# Designing a minibinder against sulfhydryl oxidase

The target is sulfhydryl oxidase: MTKENTKQKTSTSKDTPSIVDGTSLANSRSDCPPDVEALGRGTWTLLHSIAASYPESPSKSQQSDLLSFVKLFSKLYPCWVCAEDFTTYMGREVPRVGSRDEFGKWLCGAHNDVNRKLGKPQFDCSRWQERWRTGWNDGRCD

The starting minibinder is: NYTLEEVIEAVIEQSFPYPGASEEKFKAAFEYLMEAAEENGLTEYYSREEIKEAFREMVIRKFFS

The two are predicted to dock like this:
Amino acid sequence: MTKENTKQKTSTSKDTPSIVDGTSLANSRSDCPPDVEALGRGTWTLLHSIAASYPESPSKSQQSDLLSFVKLFSKLYPCWVCAEDFTTYMGREVPRVGSRDEFGKWLCGAHNDVNRKLGKPQFDCSRWQERWRTGWNDGRCD
Amino acid sequence: NYTLEEVIEAVIEQSFPYPGASEEKFKAAFEYLMEAAEENGLTEYYSREEIKEAFREMVIRKFFS
Repeated sequence: MTKENTKQKTSTSKDTPSIVDGTSLANSRSDCPPDVEALGRGTWTLLHSIAASYPESPSKSQQSDLLSFVKLFSKLYPCWVCAEDFTTYMGREVPRVGSRDEFGKWLCGAHNDVNRKLGKPQFDCSRWQERWRTGWNDGRCD
Repeated sequence: NYTLEEVIEAVIEQSFPYPGASEEKFKAAFEYLMEAAEENGLTEYYSREEIKEAFREMVIRKFFS
């Protein structure tokens, strides 16, 4: 890698800027590895969706499986520093897997912890189900 | 003159164009960042540990926010 690459700045993507979504089809890279920001957004979407579909009153087996999943997820996420950070968080805040709402709130707290370190807004975790399961109470998602 | 954030962003773009920031890749990218920071006069203002923490935070932002 040369210093001159840092001075030229990444070429601005000029592919159809009018297409704005979380996963732009304008990149036309369906057979290439995804960009890393899409990975992060997709990952949080998946994790929160898992919480949204988790039982309100899970069995012991379902609780054990979710705890195992979160532990393995943290080891396998393809970003070493992200995995280290998440694992450290779990050492402070053991995943609460006893109900859908407890796990959803725990996961919301984990997401807030990452965003706090990055100076991003904090989400009100009492409303996690409106964001990820049912839609906002004002009907804007209808 | 480039800011620390600008140098870090360039290093991230060059080192992690696709998913996969293994420990080995992160450590190699950090050493490259230290060279770039020195060449840009930033090591006069930031310690190695401050640069490492800023780098870590920006990688997490890119991959996991």

All structures and changes in binding described here are computed predictions, and none has been checked by experiment.

## Helix 3 and the binder's tail

What does I60→A do in the binder's third helix? The substitution is predicted to be damaging, so the starting sequence remains the working design. I60 lies against the target's V81, C82 and D85, whereas the alanine variant cannot be placed reliably on the target. A lone methyl group probably leaves too much of that surface uncovered.

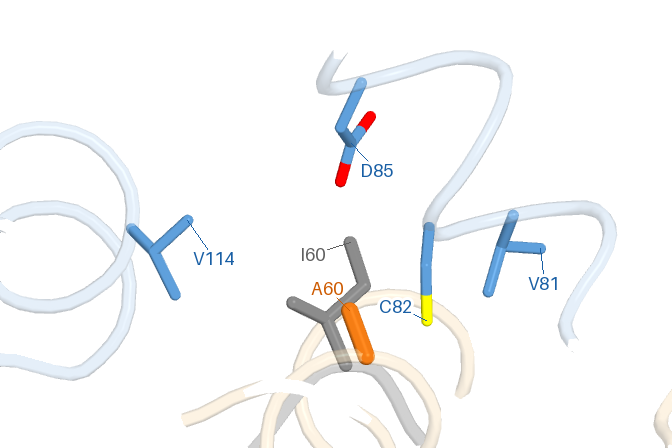
I60→A beside target V81, C82, D85 and V114, with the old side chain in gray, the new one in orange and target residues in blue. In every panel, a dashed line is a polar contact in that particular model; the discussion ignores those that don't recur across predictions.

How does G20→D/R61→E fare, with one substitution in the loop before helix 2 and one in helix 3? The pair is predicted to be advantageous and becomes the working design. Binder R61 rests on target L118, and E61 keeps that contact while forming a salt bridge with target K120. Removing a positive charge near a lysine may help, although the variant does not separate the two substitutions. In the loop, D20 gives up glycine's backbone hydrogen bond to target P78, and in the tail, F64 loses contact with target V114.

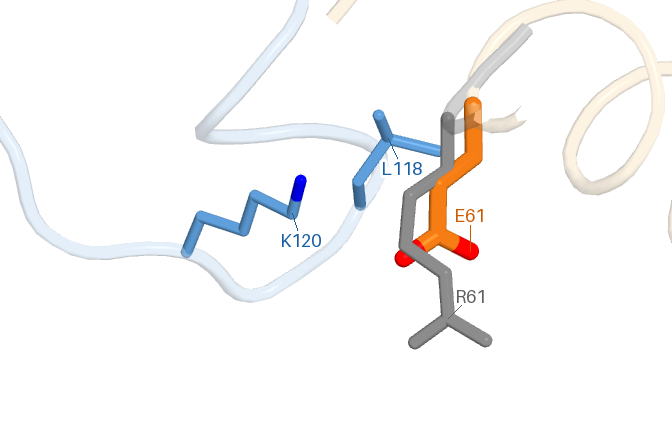
R61→E with the target's L118 and K120.

What happens with E23→I/F64→Y, in helix 2 and the tail? The prediction is strongly damaging. In the working design, E23 leans on target W80, while F64 sits among the target's T43, W44, F73, Y77, C82 and F86. The variant has no dependable bound structure. A tyrosine hydroxyl could be hard to accommodate in so nonpolar a pocket, but I23 may share the blame.

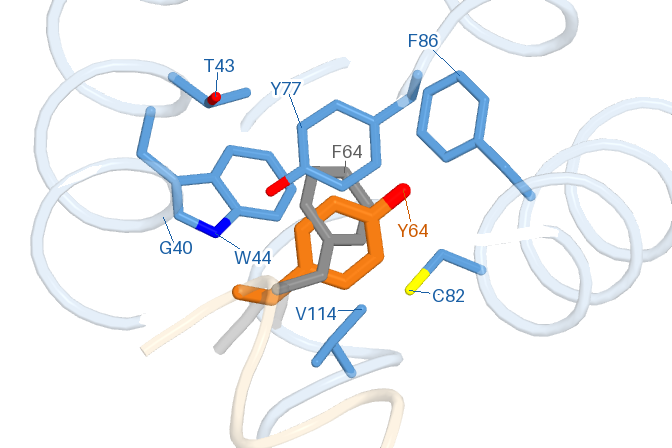
F64→Y among target residues including W44, Y77, C82 and F86.

## The loop and the aromatic pocket

How does the binder's loop respond to P19→I? This variant is predicted to be damaging. Proline touches the target's P34, V36 and L39, and isoleucine keeps P34 and L39 but trades V36 for P78. Both side chains are nonpolar, which suggests that proline's compact ring, or its restraint on the backbone, matters more than greasiness alone.

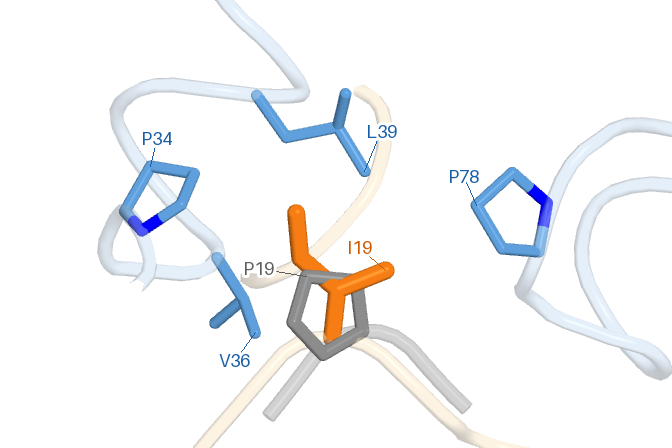
P19→I near target P34, V36, L39 and P78.

What about rewriting the tail as F64→G/S65→R? The computed effect is damaging. G64 retains the backbone hydrogen bond to target W44 but has no side chain to fill the aromatic pocket. R65 loses serine's hydrogen bond to target K120 and only grazes W44. Elsewhere, binder R56 loses its salt bridge to target D85. New packing by binder P19 on target P78 and binder F63 on target Y77 apparently does not compensate.

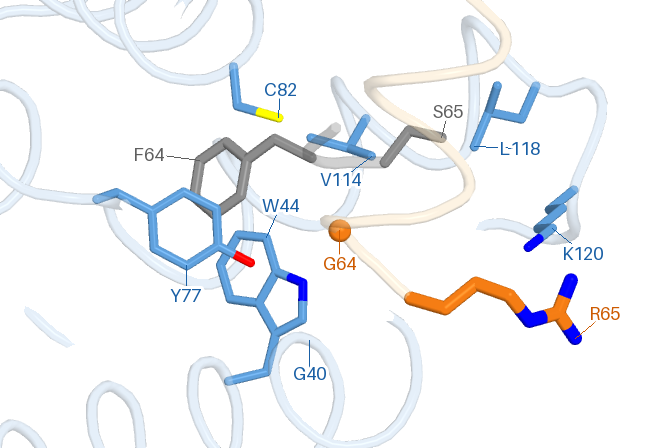
F64→G/S65→R with target residues including W44, Y77, C82 and K120.

What comes of putting two aromatic residues into helix 3 with E57→W/I60→F? Together they are predicted to be severely damaging. E57 only brushes the target's K117 and L118, while I60 covers its V81, C82 and D85. With both enlarged, no trustworthy binding arrangement emerges. Crowding is a plausible cause, and either ring could be responsible.

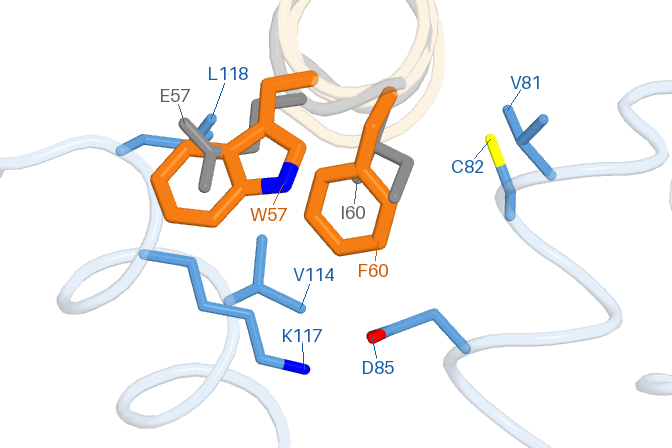
E57→W/I60→F facing target V81, C82, D85, V114, K117 and L118.

Does the longer side chain of A21→L suit the loop? It is predicted to be damaging. Like alanine, leucine makes backbone hydrogen bonds with the target's P78 and W80 and rests against its C79. The extra carbons find no new partner, but the contacts do not explain the decline.

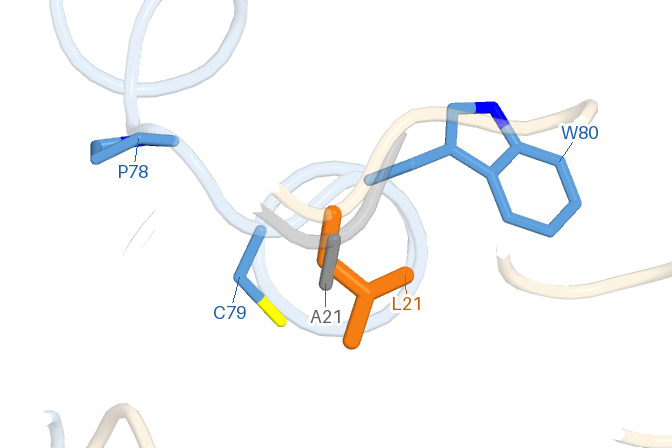
A21→L alongside target P78, C79 and W80.

How does the tail take F64→R? The substitution is predicted to be highly damaging. Phenylalanine fills the pocket around target W44, F73, Y77 and F86, and the arginine variant has no reliable placement. Burying a charge among aromatic rings is likely to be costly, because arginine must shed water without gaining a good replacement for it.

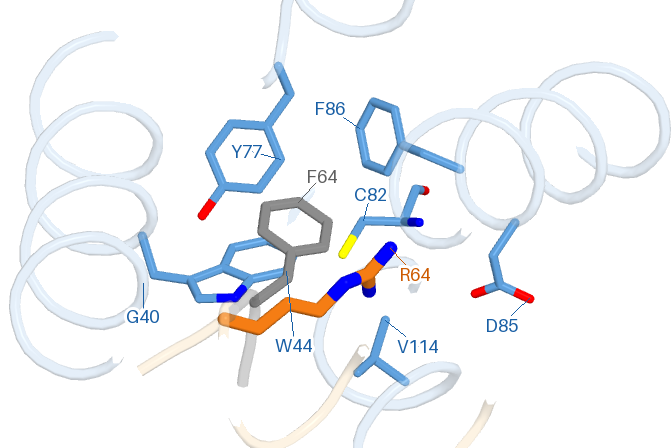
F64→R laid onto the working design's pose, near target W44, Y77, C82, D85 and F86.

What does a large aromatic residue do in the loop, as P19→W? A strongly damaging effect is predicted. Tryptophan keeps contact with target P34, adds a backbone hydrogen bond to it and reaches target P78, but abandons the target's V36 and L39. As with isoleucine, proline's particular fit seems hard to replace, even when a hydrogen bond is gained.

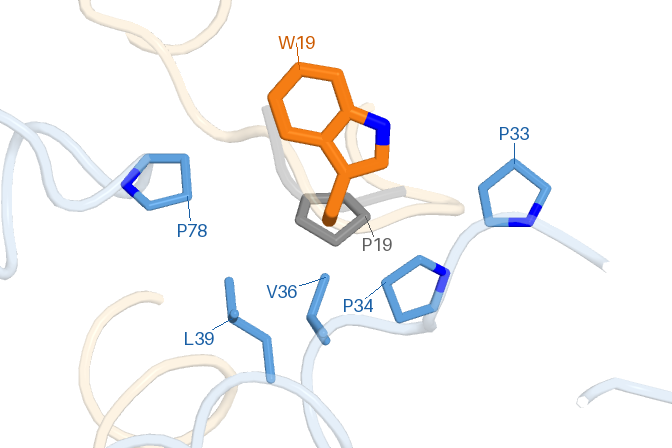
P19→W with target P33, P34, V36, L39 and P78.

## Around the target's C79, W80 and V81

What follows from F63→R at the end of helix 3? This variant is predicted to be very damaging. Arginine preserves the backbone hydrogen bond to target Y77 and the contacts with target V36 and C79, but no longer meets C82. The binder's neighbouring K62 also stops packing against target V36 and E37. A flat, nonpolar ring probably suits this patch better than a flexible, charged chain.

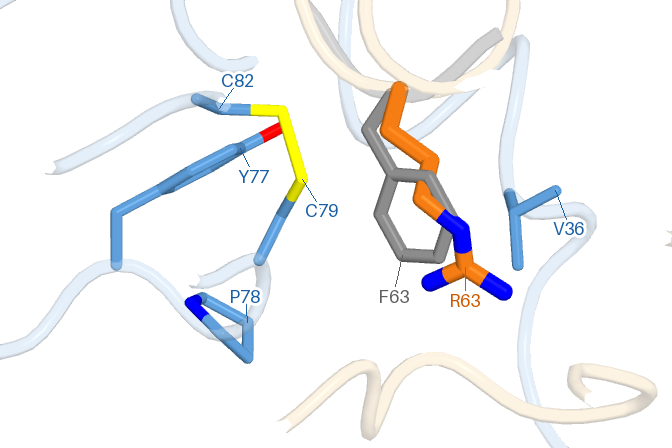
F63→R beside target V36, Y77, P78, C79 and C82.

Does swapping one positive residue for another, R56→K, matter in helix 3? It is predicted to be tolerated, with essentially no change, and the working design keeps arginine. R56 lies on target V81 and forms salt bridges with target E84 and D85, while lysine merely skims V81. Those bridges may contribute little here, as is common for charge pairs exposed to water.

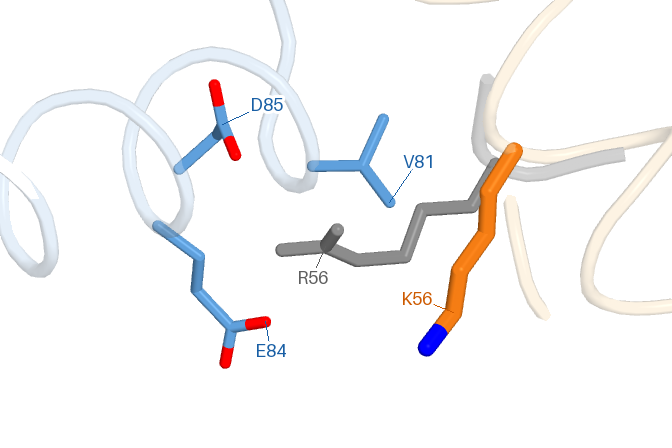
R56→K opposite target V81, E84 and D85.

How does D20→I/F26→L work out across the loop and helix 2? The pair is predicted to be severely damaging. D20 hardly meets target P78, but F26 sits against the target's W80 and V81. The variant's position on the target is uncertain. Losing the ring beside W80 could be costly, as could placing a branched residue in the loop.

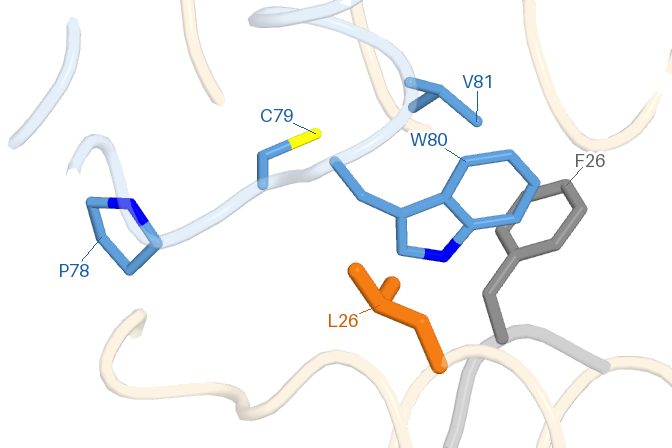
F26→L near target P78, C79, W80 and V81.

What does V59→F bring to helix 3? Its modelled effect is damaging. Valine contacts target V81, whereas phenylalanine meets target C79 instead, and binder K62 loses its packing against target E37. The larger side chain appears to disturb the fit without extending it.

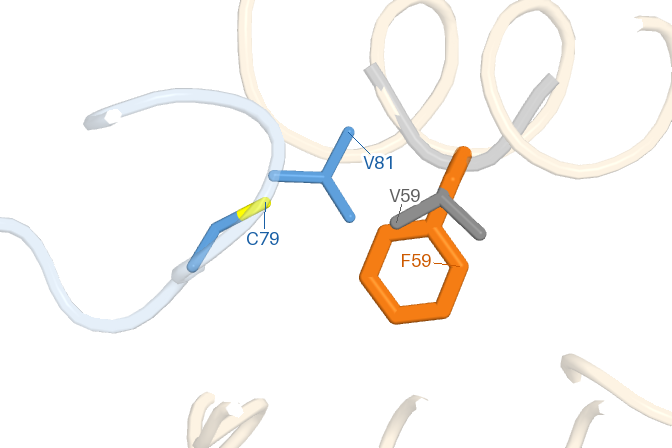
V59→F with the target's C79 and V81.

And E23→S/I60→M, in helices 2 and 3? This combination is predicted to be strongly damaging. S23 still touches target W80, and M60 has the same partners as isoleucine. Farther away, binder P19 shifts from target P34 to P78 and binder R56 loses its bridge to target D85, while binder K62 gains a backbone hydrogen bond to target E37 and binder F64 regains target V114. These mixed changes do not readily explain so large a decline.

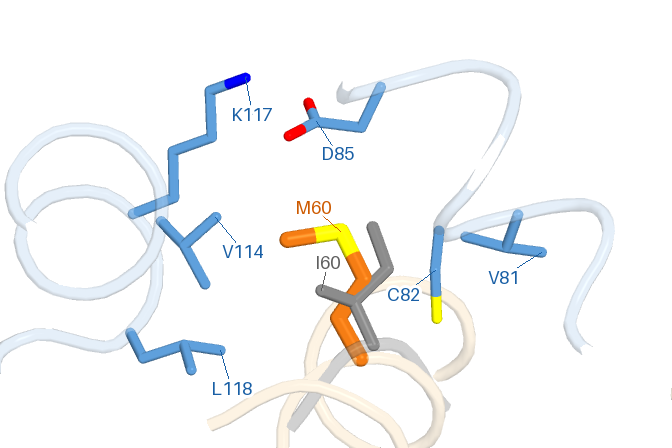
I60→M among target residues including V81, C82 and D85.

## The edges of the interface

What is the effect of K52→R/E61→G, both in helix 3? The variant is predicted to be advantageous and becomes the working design. K52 has no lasting contact, and R52 just reaches target W80. G61 gives up the salt bridge to target K120 and only brushes V114 and L118. Meanwhile, the binder's P19, E57 and F64 gain contacts with the target's D35, K117 and V114, respectively. Glycine may let the helix settle differently, though neither substitution is tested alone.

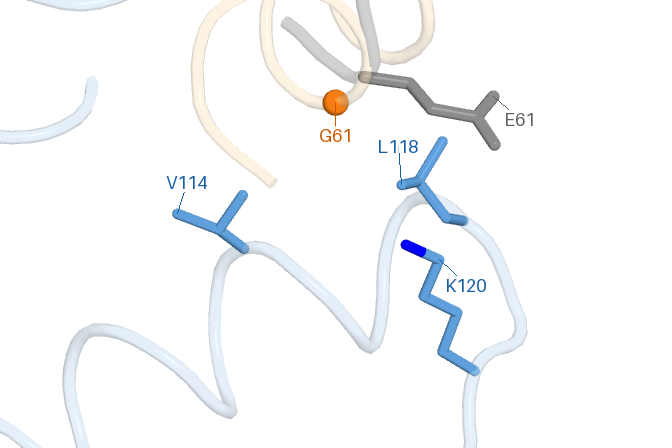
E61→G beside target V114, L118 and K120.

How does F16→Y/R56→K, in the loop and helix 3, compare with this design? It is predicted to be highly damaging. F16 lightly touches target V36 and R56 pairs with target E84 and D85, but the variant yields no convincing complex. Since R56→K is tolerated in the earlier design, suspicion falls on the tyrosine, although the changed background could also make R56 more important.

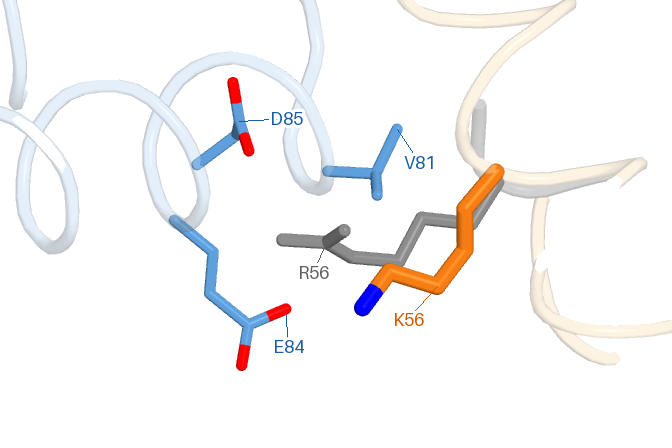
R56→K with target V81, E84 and D85.

What if the loop carries F16→L/A21→F? The expected effect is strongly damaging. Position 16 stays in faint contact with target V36. F21 keeps target C79 and the backbone hydrogen bond to W80 and adds V81, but loses the bond to P78. Binder P19 also leaves target P34 and D35, while binder S65 gains a backbone hydrogen bond to target H111. Bulk at position 21 may displace the loop, in keeping with alanine's advantage over leucine there.

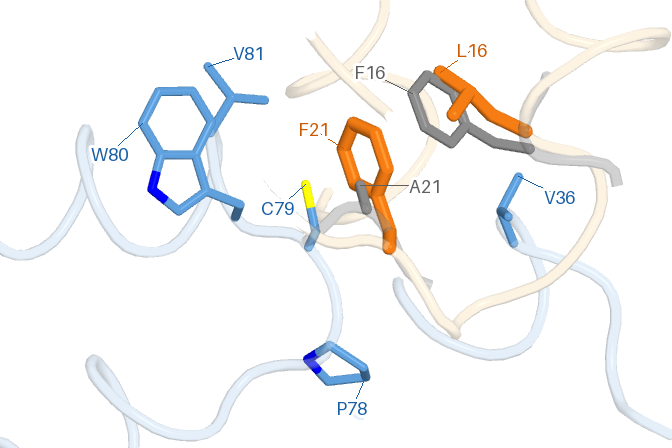
F16→L/A21→F near target V36, P78, C79, W80 and V81.

What happens when E57→L removes a charge from helix 3? The substitution is predicted to be strongly advantageous and joins the working design. Both side chains lie against target K117. Lysine has a long hydrocarbon stem beneath its charged tip, which leucine may cover better, and leucine also favors helices. The contacts alone do not explain the size of the gain: binder P19 loses target D35, and binder R56 loses its bridge to target E84 and approaches the like-charged K117.

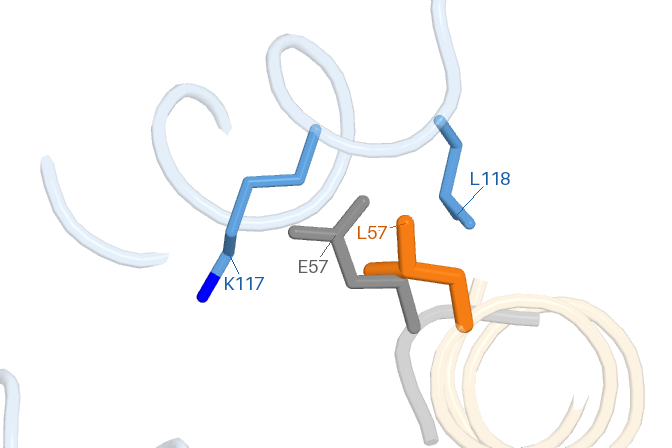
E57→L next to target K117 and L118.

How does helix 3 respond to R52→L/L57→F? The pair is predicted to be very damaging. L52 loses arginine's light touch on target W80, while F57 still rests on target K117. Binder R56 no longer sits close to that lysine, which ought to help, so the contacts offer little explanation. The ring may fit less well than leucine, or position 52 may prefer a polar residue.

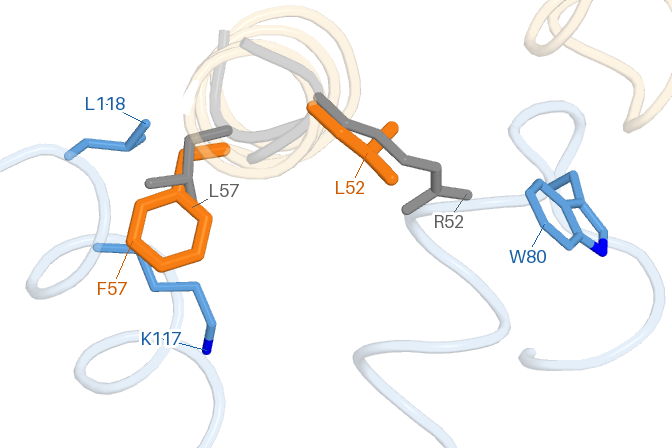
R52→L/L57→F with target W80, K117 and L118.

## What this target wants from a binder

The best design of the series carries G20→D/K52→R/E57→L/R61→G and is predicted to bind far better than the start. Its sequence is: NYTLEEVIEAVIEQSFPYPDASEEKFKAAFEYLMEAAEENGLTEYYSREEIREAFRLMVIGKFFS

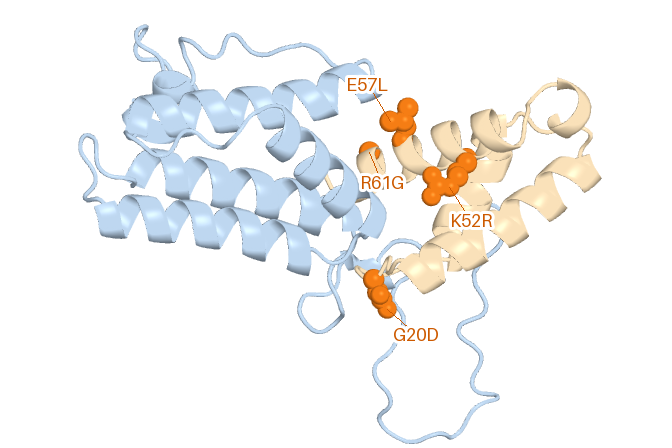
The final complex, with the target in pale blue, the binder in pale orange and side chains that differ from the start as orange spheres.

The predictions favor a closely fitted, nonpolar face on helix 3 and the tail. Binder F64 fills the pocket lined by target W44, F73, Y77 and F86, and binder F63 covers target V36, C79 and C82. Arginine is strongly disfavored at both positions. Beside them, the branched V59 and I60 suit the surface around target V81, and no variant that resizes them does as well.

In the binder's loop, the preference is for compact residues: proline at 19 against target P34, V36 and L39, and alanine at 21, whose backbone bonds to target P78 and W80. Binder F26 covers target W80 and V81 and looks worth keeping, though it is only changed as part of a pair.

At the edge, leucine at binder position 57, against target K117, is the one gain traced to a single substitution. Variants with glutamate or glycine at 61 rank above the arginine-bearing start, always with other changes present. Salt bridges appear more negotiable than the nonpolar core. Overall, the predictions favor keeping charge out of that core, preserving the loop's shape and avoiding large rings where smaller side chains already fit.